The target is an IPT/TIG domain-containing protein from Acidobacteriota: MNRYHLKTMQRCLALAIGAALFASSCSDPVAPATPTPAAPTVSESFTGTLLPLGPPDTHPFSVSQIGGIEVTLTGVTPSAAVGLGIGTPSGANCLLLDNLAPIVAAPNAQMRGTATVTGNFCISVFDVGNLVESVNYTVTVLHS

The starting design is a 78-residue minibinder: NFLKRRYENAKDFFEKQKDKNKKYAETFKKFLKKIAELLKKYGYDDDDDDDDDEKERKLLKEYKKMNKEFIYKLAKQQ

Modelled complex:
């Protein structure tokens, strides 16, 4: 009994050390795009409207497996560039990660990241100061 | 003035992101410079605002042209 508990605690401690090394890299749930993450298997599309100088739009999605995230601005009408970011939900807001900078996306631009944990994430779509009129957009998210 | 507020928001976003995302930074910086020059051309480069509707209409028209060029340049990079 005690010998098996000690071995179980040693293996949990070794896994904890290994997890601590991954946890050091996993302190942020989404990492910047790097060499080839696992291909995403889920596709979701979100639509919305941005007002000039208006609040950001937030679109939650759930990741059930560690892997790649790919966000594409698949349409914007009238044509414009918009901000895109990936973050974690915080109430009604999308709290963007410090180490995954948002982009200024032209139509069909793509943003990539890697989910290093499962759970809830979000897309932020926002005016970066360049909108002169309201725009209707579509973003397509590929994730695991 | 509508463009000055947009410029201030865009400049703040650029300053926060310029070192983190170099892919679009030069194109966005050039766009901001063109907006600043346009504001100066119409006398909006300070906090003093002029409420001339015809002047603001012309400003918006020029800004729309600059915005189309900016989107085109971004799309070539992305």

Three binder helices face a site made mostly of target loops, around Leu53, Ala80, Ala101 to Ala109, and Phe126 to Glu133. Every structure and binding effect here is computed, and nothing has been measured. Each round makes replacements in the best design so far and is compared with it.

What happens when binder isoleucine 71, which rests against target Ala80 and Pro107, changes to threonine?

Result: The variant is a far better predicted binder and is carried forward. Thr71 keeps the Ala80 contact and hydrogen bonds to the backbone of target Ala81. A small hydroxyl side chain probably suits this exposed loop backbone.

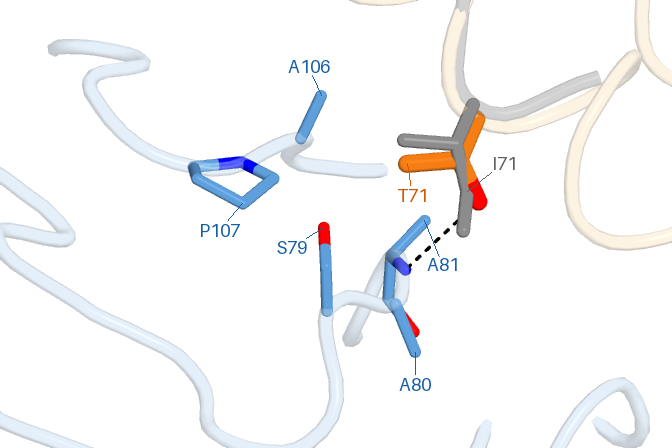
Isoleucine 71 (old, gray) to threonine (new, orange), with target Ala80, Ala81 and Pro107 in blue. Dashes in these pictures mark polar contacts in a single prediction; the text follows the consensus of the predictions, so the two can differ.

What about phenylalanine 2 to tryptophan, phenylalanine 13 to tryptophan and glutamine 78 to valine? On the target, Phe2 touches Pro52, Leu53 and Val132, Phe13 covers Val104, Phe126 and Val128, and Gln78 bonds to the Ala106 backbone.

Result: The trio is predicted to destabilize the complex greatly. Trp13 reaches more of the target, but Trp2 only grazes Leu53 and Val78 loses contact. Those losses may outweigh the gain.

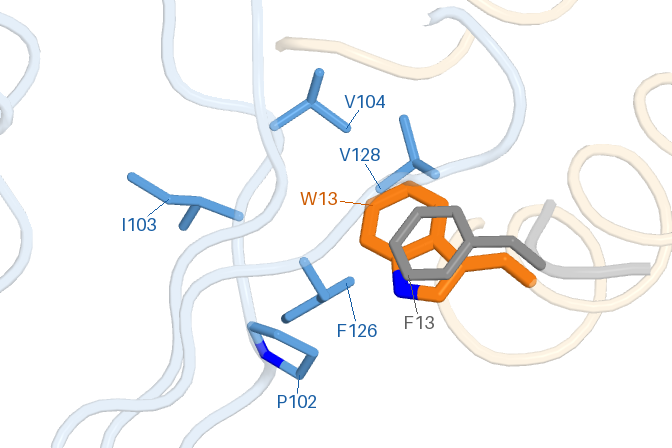
Phenylalanine 13 to tryptophan, beside target Val104, Phe126 and Val128.

How do asparagine 9 to arginine, glutamine 17 to asparagine and asparagine 67 to serine fare? Asn9 skims target Leu53, Val128 and Gly129, Gln17 meets target Pro102, and Asn67 bonds to the target's Asn130 backbone.

Result: Superior by the score, this becomes the best design so far. Positions 17 and 67 keep their contacts, while Arg9 packs closer and bonds to the backbones of target Leu53 and Gly54. Its reach may help, though it is not tested alone.

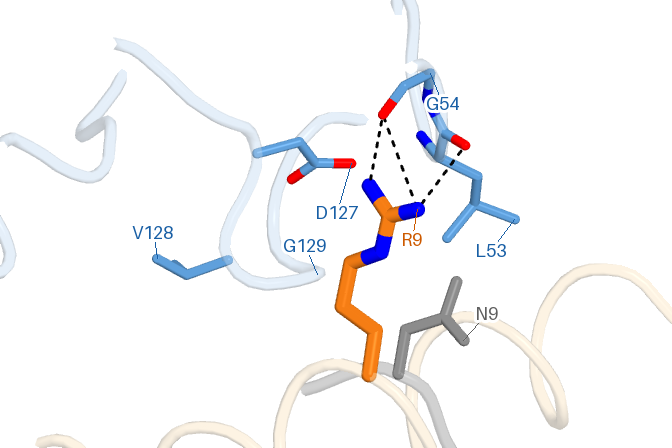
Asparagine 9 to arginine, with target Leu53, Gly54 and Val128.

What follows from arginine 9 to asparagine, phenylalanine 28 to methionine and serine 67 to aspartate? Arg9 and Ser67 make the bonds just described, and Phe28 lies against target Val104 and Val128.

Result: Predicted binding is much poorer. All three new side chains make only glancing contact, so the missing backbone bonds are a plausible cause.

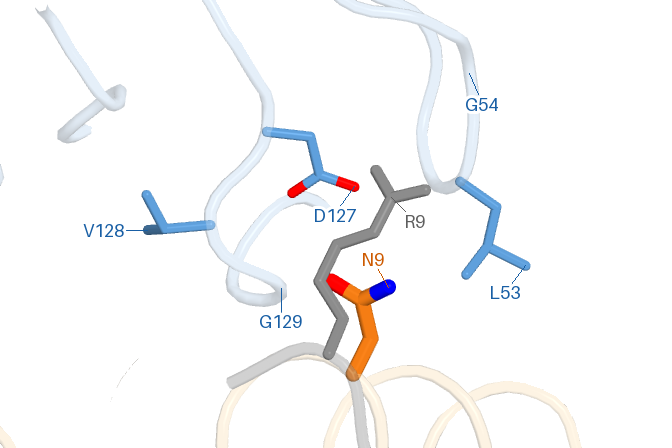
Arginine 9 to asparagine, near target Leu53 and Gly54.

Binder Phe31 leans on target Asn130. What does phenylalanine 31 to alanine do?

Result: It is predicted to destabilize the complex severely. Ala31 has no lasting target contact, suggesting that the ring is needed to support this loop.

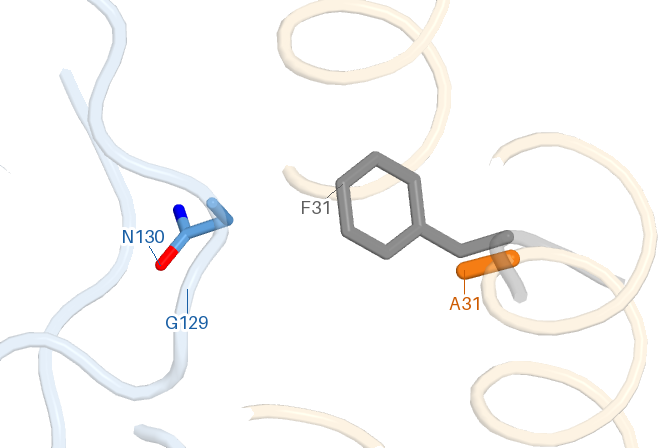
Phenylalanine 31 to alanine, by target Gly129 and Asn130.

Binder Gln77 makes no consistent target contact. Does glutamine 77 to isoleucine matter?

Result: The two designs are about level by the score, and glutamine stays. Ile77 also stays off the target, which probably explains the tie.

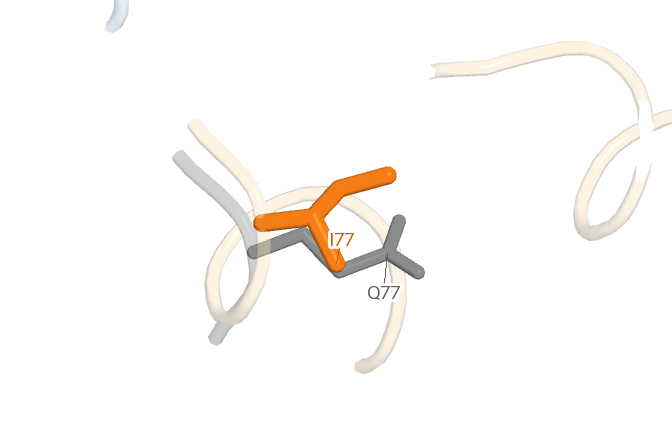
Glutamine 77 to isoleucine, with no target residue close enough to draw.

What about arginine 6 to isoleucine with glutamate 56 to aspartate? Arg6 touches target Leu53 and bonds to the target's Leu131 backbone, while Glu56 is off the interface.

Result: The pair is far inferior by the score. Ile6 meets target Leu53, Gly129 and Val132, Asp56 stays clear, and binder Asn21 and Phe70 each lose a contact. The branched side chain may shift the fit, but the replacements cannot be separated.

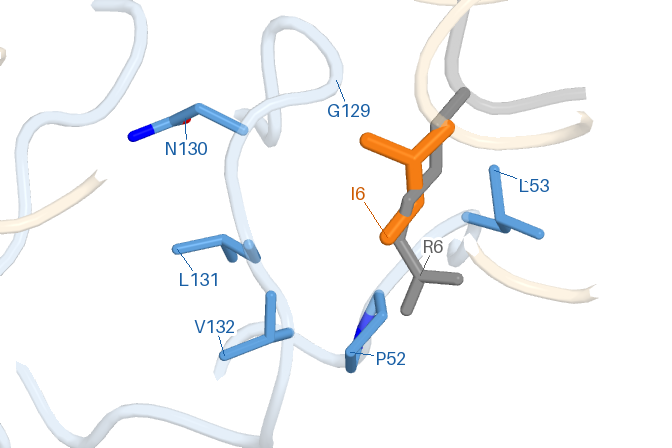
Arginine 6 to isoleucine, among target Leu53, Leu131 and Val132.

Binder Ala10 brushes target Val128 and Gly129, and binder Lys64 rests on target Val132. How do alanine 10 to tryptophan and lysine 64 to phenylalanine fare?

Result: This is a much poorer predicted binder. Trp10 engages Val128 and Phe64 keeps Val132, but binder Phe28, Phe70 and Gln78 lose contacts, possibly because of the added bulk.

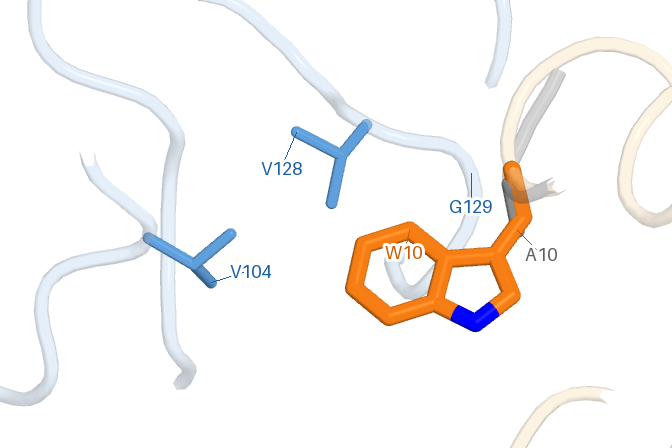
Alanine 10 to tryptophan, near target Val104, Val128 and Gly129.

What comes of phenylalanine 70 to tryptophan and leucine 74 to histidine? Both original residues cover target Val104, and Phe70 also meets target Asn130.

Result: Together they are predicted to destabilize the complex sharply. Trp70 touches target Ala81 and Val104, and His74 bonds to the Val104 backbone, but binder Thr71 and Gln78 lose backbone bonds. Larger, more polar residues may fit this hydrophobic spot badly.

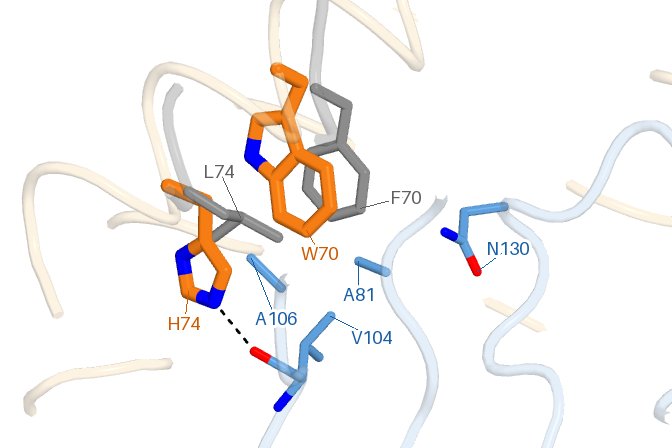
Phenylalanine 70 to tryptophan and leucine 74 to histidine, with target Ala81, Val104 and Asn130.

Binder Arg9 bonds to target Leu53 and Gly54. What does arginine 9 to aspartate do?

Result: The variant is inferior by the score. Asp9 merely skims target Leu53 and Val128. It is short, cannot donate side-chain hydrogen bonds, and may be repelled by target Asp127.

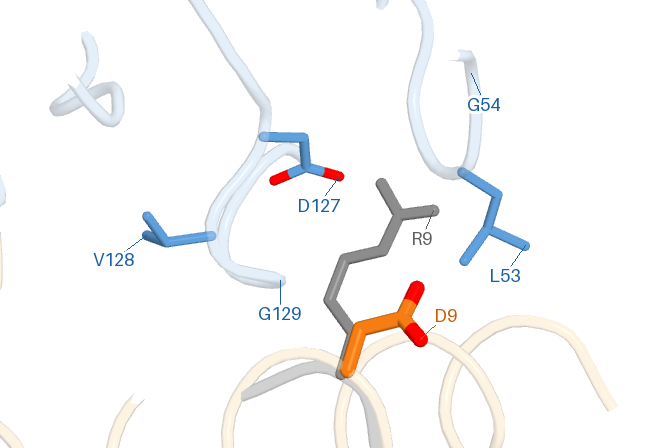
Arginine 9 to aspartate, near target Leu53, Gly54 and Asp127.

Binder Thr71 touches target Ala80 and bonds to target Ala81. How does threonine 71 to isoleucine fare?

Result: The reversal gives a poorer predicted binder. Ile71 keeps Ala80 but lacks the hydrogen bond, further evidence that the hydroxyl matters.

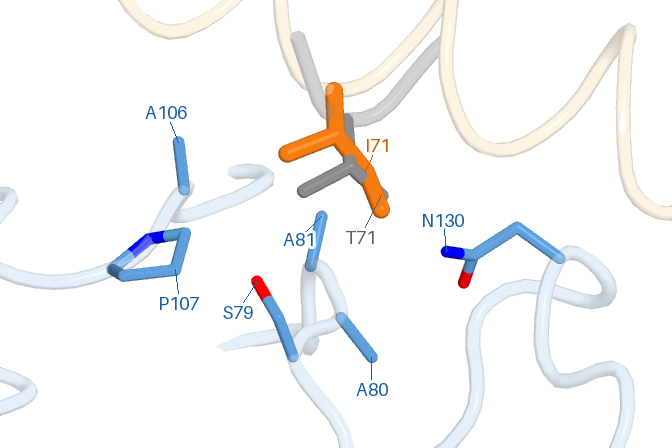
Threonine 71 to isoleucine, beside target Ala80 and Ala81.

What about phenylalanine 28 to methionine alone, where the ring meets target Val104 and Val128?

Result: Predicted binding is essentially unchanged, and phenylalanine stays. Met28 only grazes Val128, so this packing seems dispensable. The earlier setback involving Met28 more likely came from position 9, position 67 or the combination.

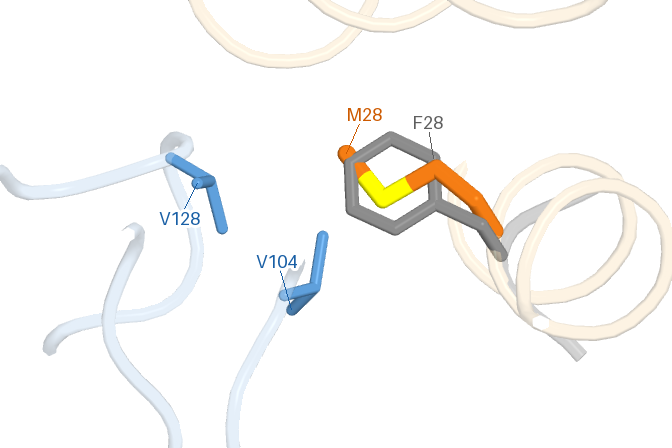
Phenylalanine 28 to methionine, with target Val104 and Val128.

What follows from arginine 5 to valine and alanine 10 to serine? Arg5 lies on target Leu53, and Ala10 brushes target Val128 and Gly129.

Result: By the score, the variant is far inferior. Val5 loses contact, Ser10 skims target Leu53 and Leu131, and binder Arg9 and Phe28 loosen from Val128. The first helix may have shifted.

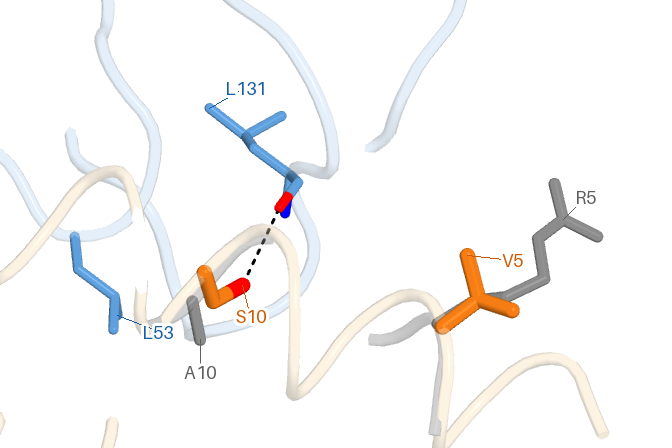
Alanine 10 to serine and arginine 5 to valine near target Leu53 and Leu131, with the old binder laid onto the new pose.

How about phenylalanine 13 to aspartate with asparagine 21 to glutamine? Phe13 covers target Pro102, Val104, Phe126 and Val128, and Asn21 bonds to the Pro102 backbone.

Result: The pair is predicted to destabilize the complex greatly. Gln21 preserves the bond, but Asp13 loses contact. Trading a ring for a charge at a hydrophobic patch is the likelier cause.

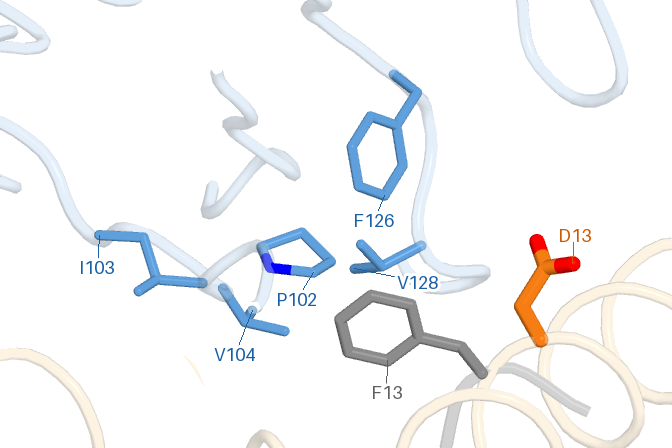
Phenylalanine 13 to aspartate, by target Pro102, Val104, Phe126 and Val128.

What do phenylalanine 31 to histidine, lysine 64 to leucine and threonine 71 to phenylalanine do? The originals contact target Asn130, Val132 and the Ala80 loop, respectively.

Result: They make a much poorer predicted binder. It cannot be placed reliably on the target, so contacts offer no explanation, though positions 31 and 71 have each been sensitive alone.

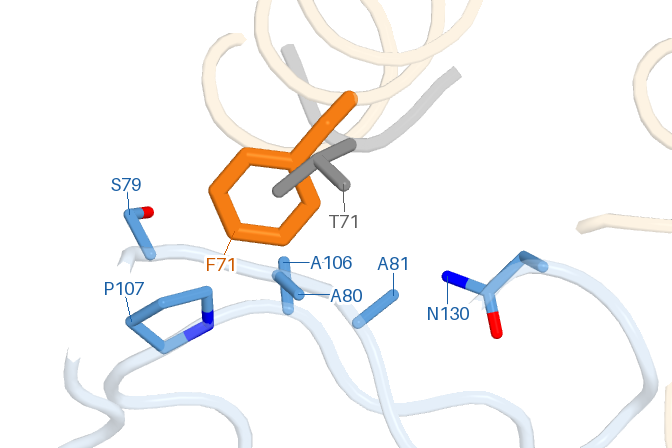
Threonine 71 to phenylalanine near target Ala80 and Ala81, with the variant laid onto the earlier pose.

What comes of arginine 6 to alanine and alanine 75 to valine? Arg6 contacts target Leu53 and Leu131, while Ala75 grazes target Ala106.

Result: The pair is predicted to stabilize the complex, and both are kept. Each new residue touches the target only lightly, and some backbone bonds disappear, but binder Phe2 regains target Pro52 and Leu53. Alanine may let the helix settle, though the contacts do not clearly explain the gain or assign it to either replacement.

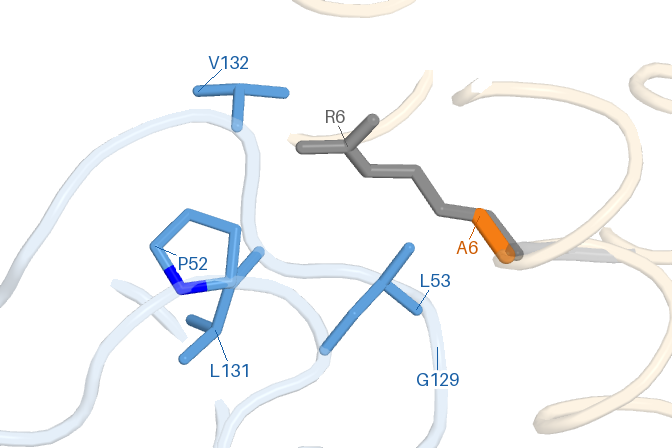
Arginine 6 to alanine, with target Pro52, Leu53 and Leu131.

How do asparagine 21 to phenylalanine and tyrosine 63 to phenylalanine fare? Asn21 now skims target Ala101 to Ile103. Tyr63 bonds to the target's Gly129 backbone and rests on its Asn130 and Val132.

Result: This variant is inferior by the score. Phe21 reaches target Val104, while Phe63 keeps its packing but loses the bond. The missing hydroxyl may be responsible.

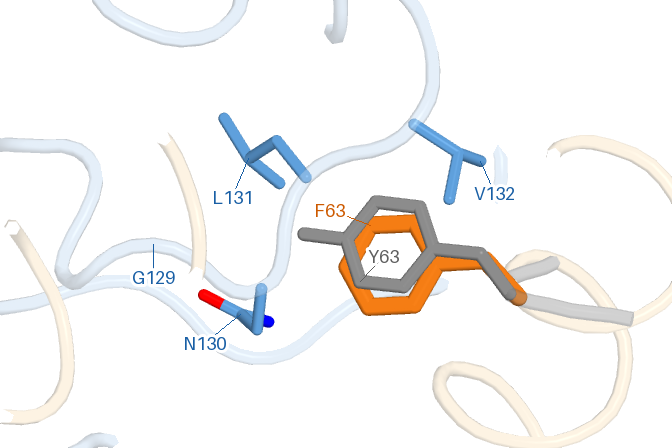
Tyrosine 63 to phenylalanine, beside target Gly129, Asn130 and Val132.

What about lysine 64 to glycine and threonine 71 to histidine? Lys64 touches target Val132 and now forms a salt bridge with target Glu133, while Thr71 holds the target's Ala80 loop.

Result: Predicted binding is far poorer. The binder docks differently, with His71 bonding to target Ser124 and Gly64 near target Pro102. Removing both anchors may undo the original fit, and glycine also tends to weaken helices.

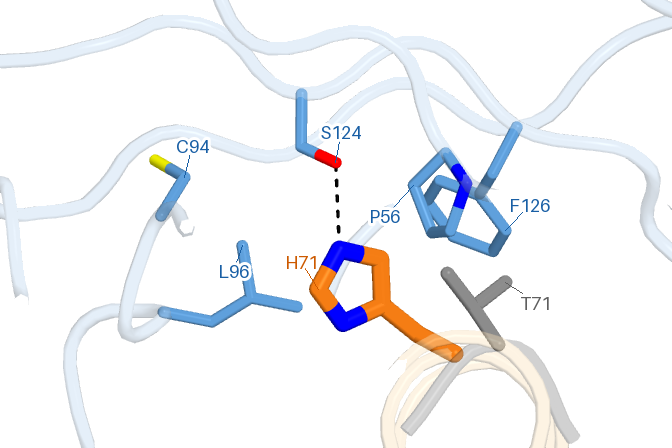
Threonine 71 to histidine near target Leu96, Ser124 and Phe126, with the old binder laid onto the new pose.

Binder Asn17 meets target Pro102, and binder Phe31 meets target Asn130. What do asparagine 17 to lysine and phenylalanine 31 to asparagine do?

Result: They are predicted to destabilize the complex severely, and no dependable binding arrangement emerges. Losing the ring is a reasonable suspect, given the alanine result at position 31.

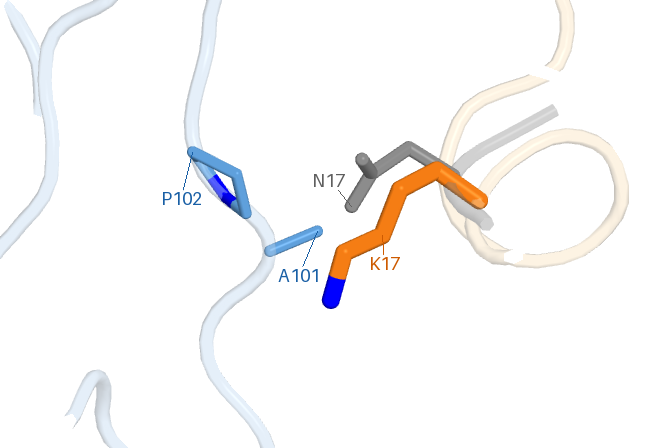
Asparagine 17 to lysine near target Ala101 and Pro102, with the variant laid onto the earlier pose.

The best design overall, a far better predicted binder than the start, carries Ala6, Arg9, Asn17, Ser67, Thr71 and Val75: NFLKRAYERAKDFFEKNKDKNKKYAETFKKFLKKIAELLKKYGYDDDDDDDDDEKERKLLKEYKKMSKEFTYKLVKQQ

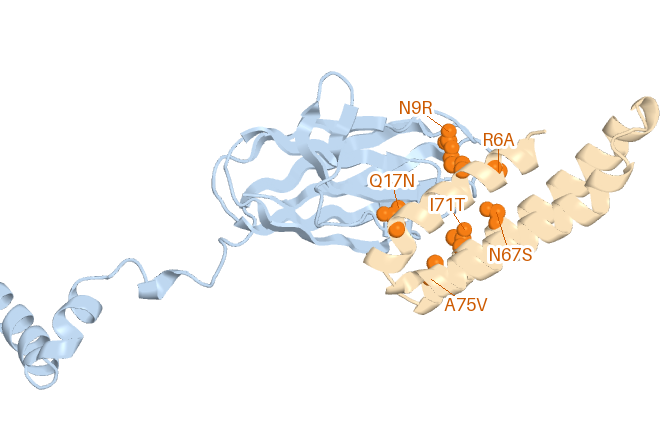
The final complex, with the target pale blue, the binder pale orange and side chains that differ from the start as orange spheres.

The predictions favor a hydrophobic center surrounded by hydrogen bonds to the target's backbone. In the center, they favor binder Phe13 on the target patch of Val104, Phe126 and Val128, binder Phe70 and Leu74 over Val104, and binder Phe31 against target Asn130. Around it, they favor a long, positive arginine at binder position 9, reaching target Leu53, Gly54 and Asp127, and threonine's small hydroxyl at 71 for target Ala81. Binder Tyr63, Lys64, Ser67 and Gln78 add polar contacts, and a small residue fits at 6. The evidence is firmest at 9, 31 and 71, which are each tested alone, while 28 tolerates methionine and 77 isoleucine.

The predictions disfavor aspartate at 9, losing the phenyl ring at 31 and replacing threonine at 71. Less certainly, since these come in combinations, they also disfavor a charge at 13 and extra bulk at 10, 70 or 74.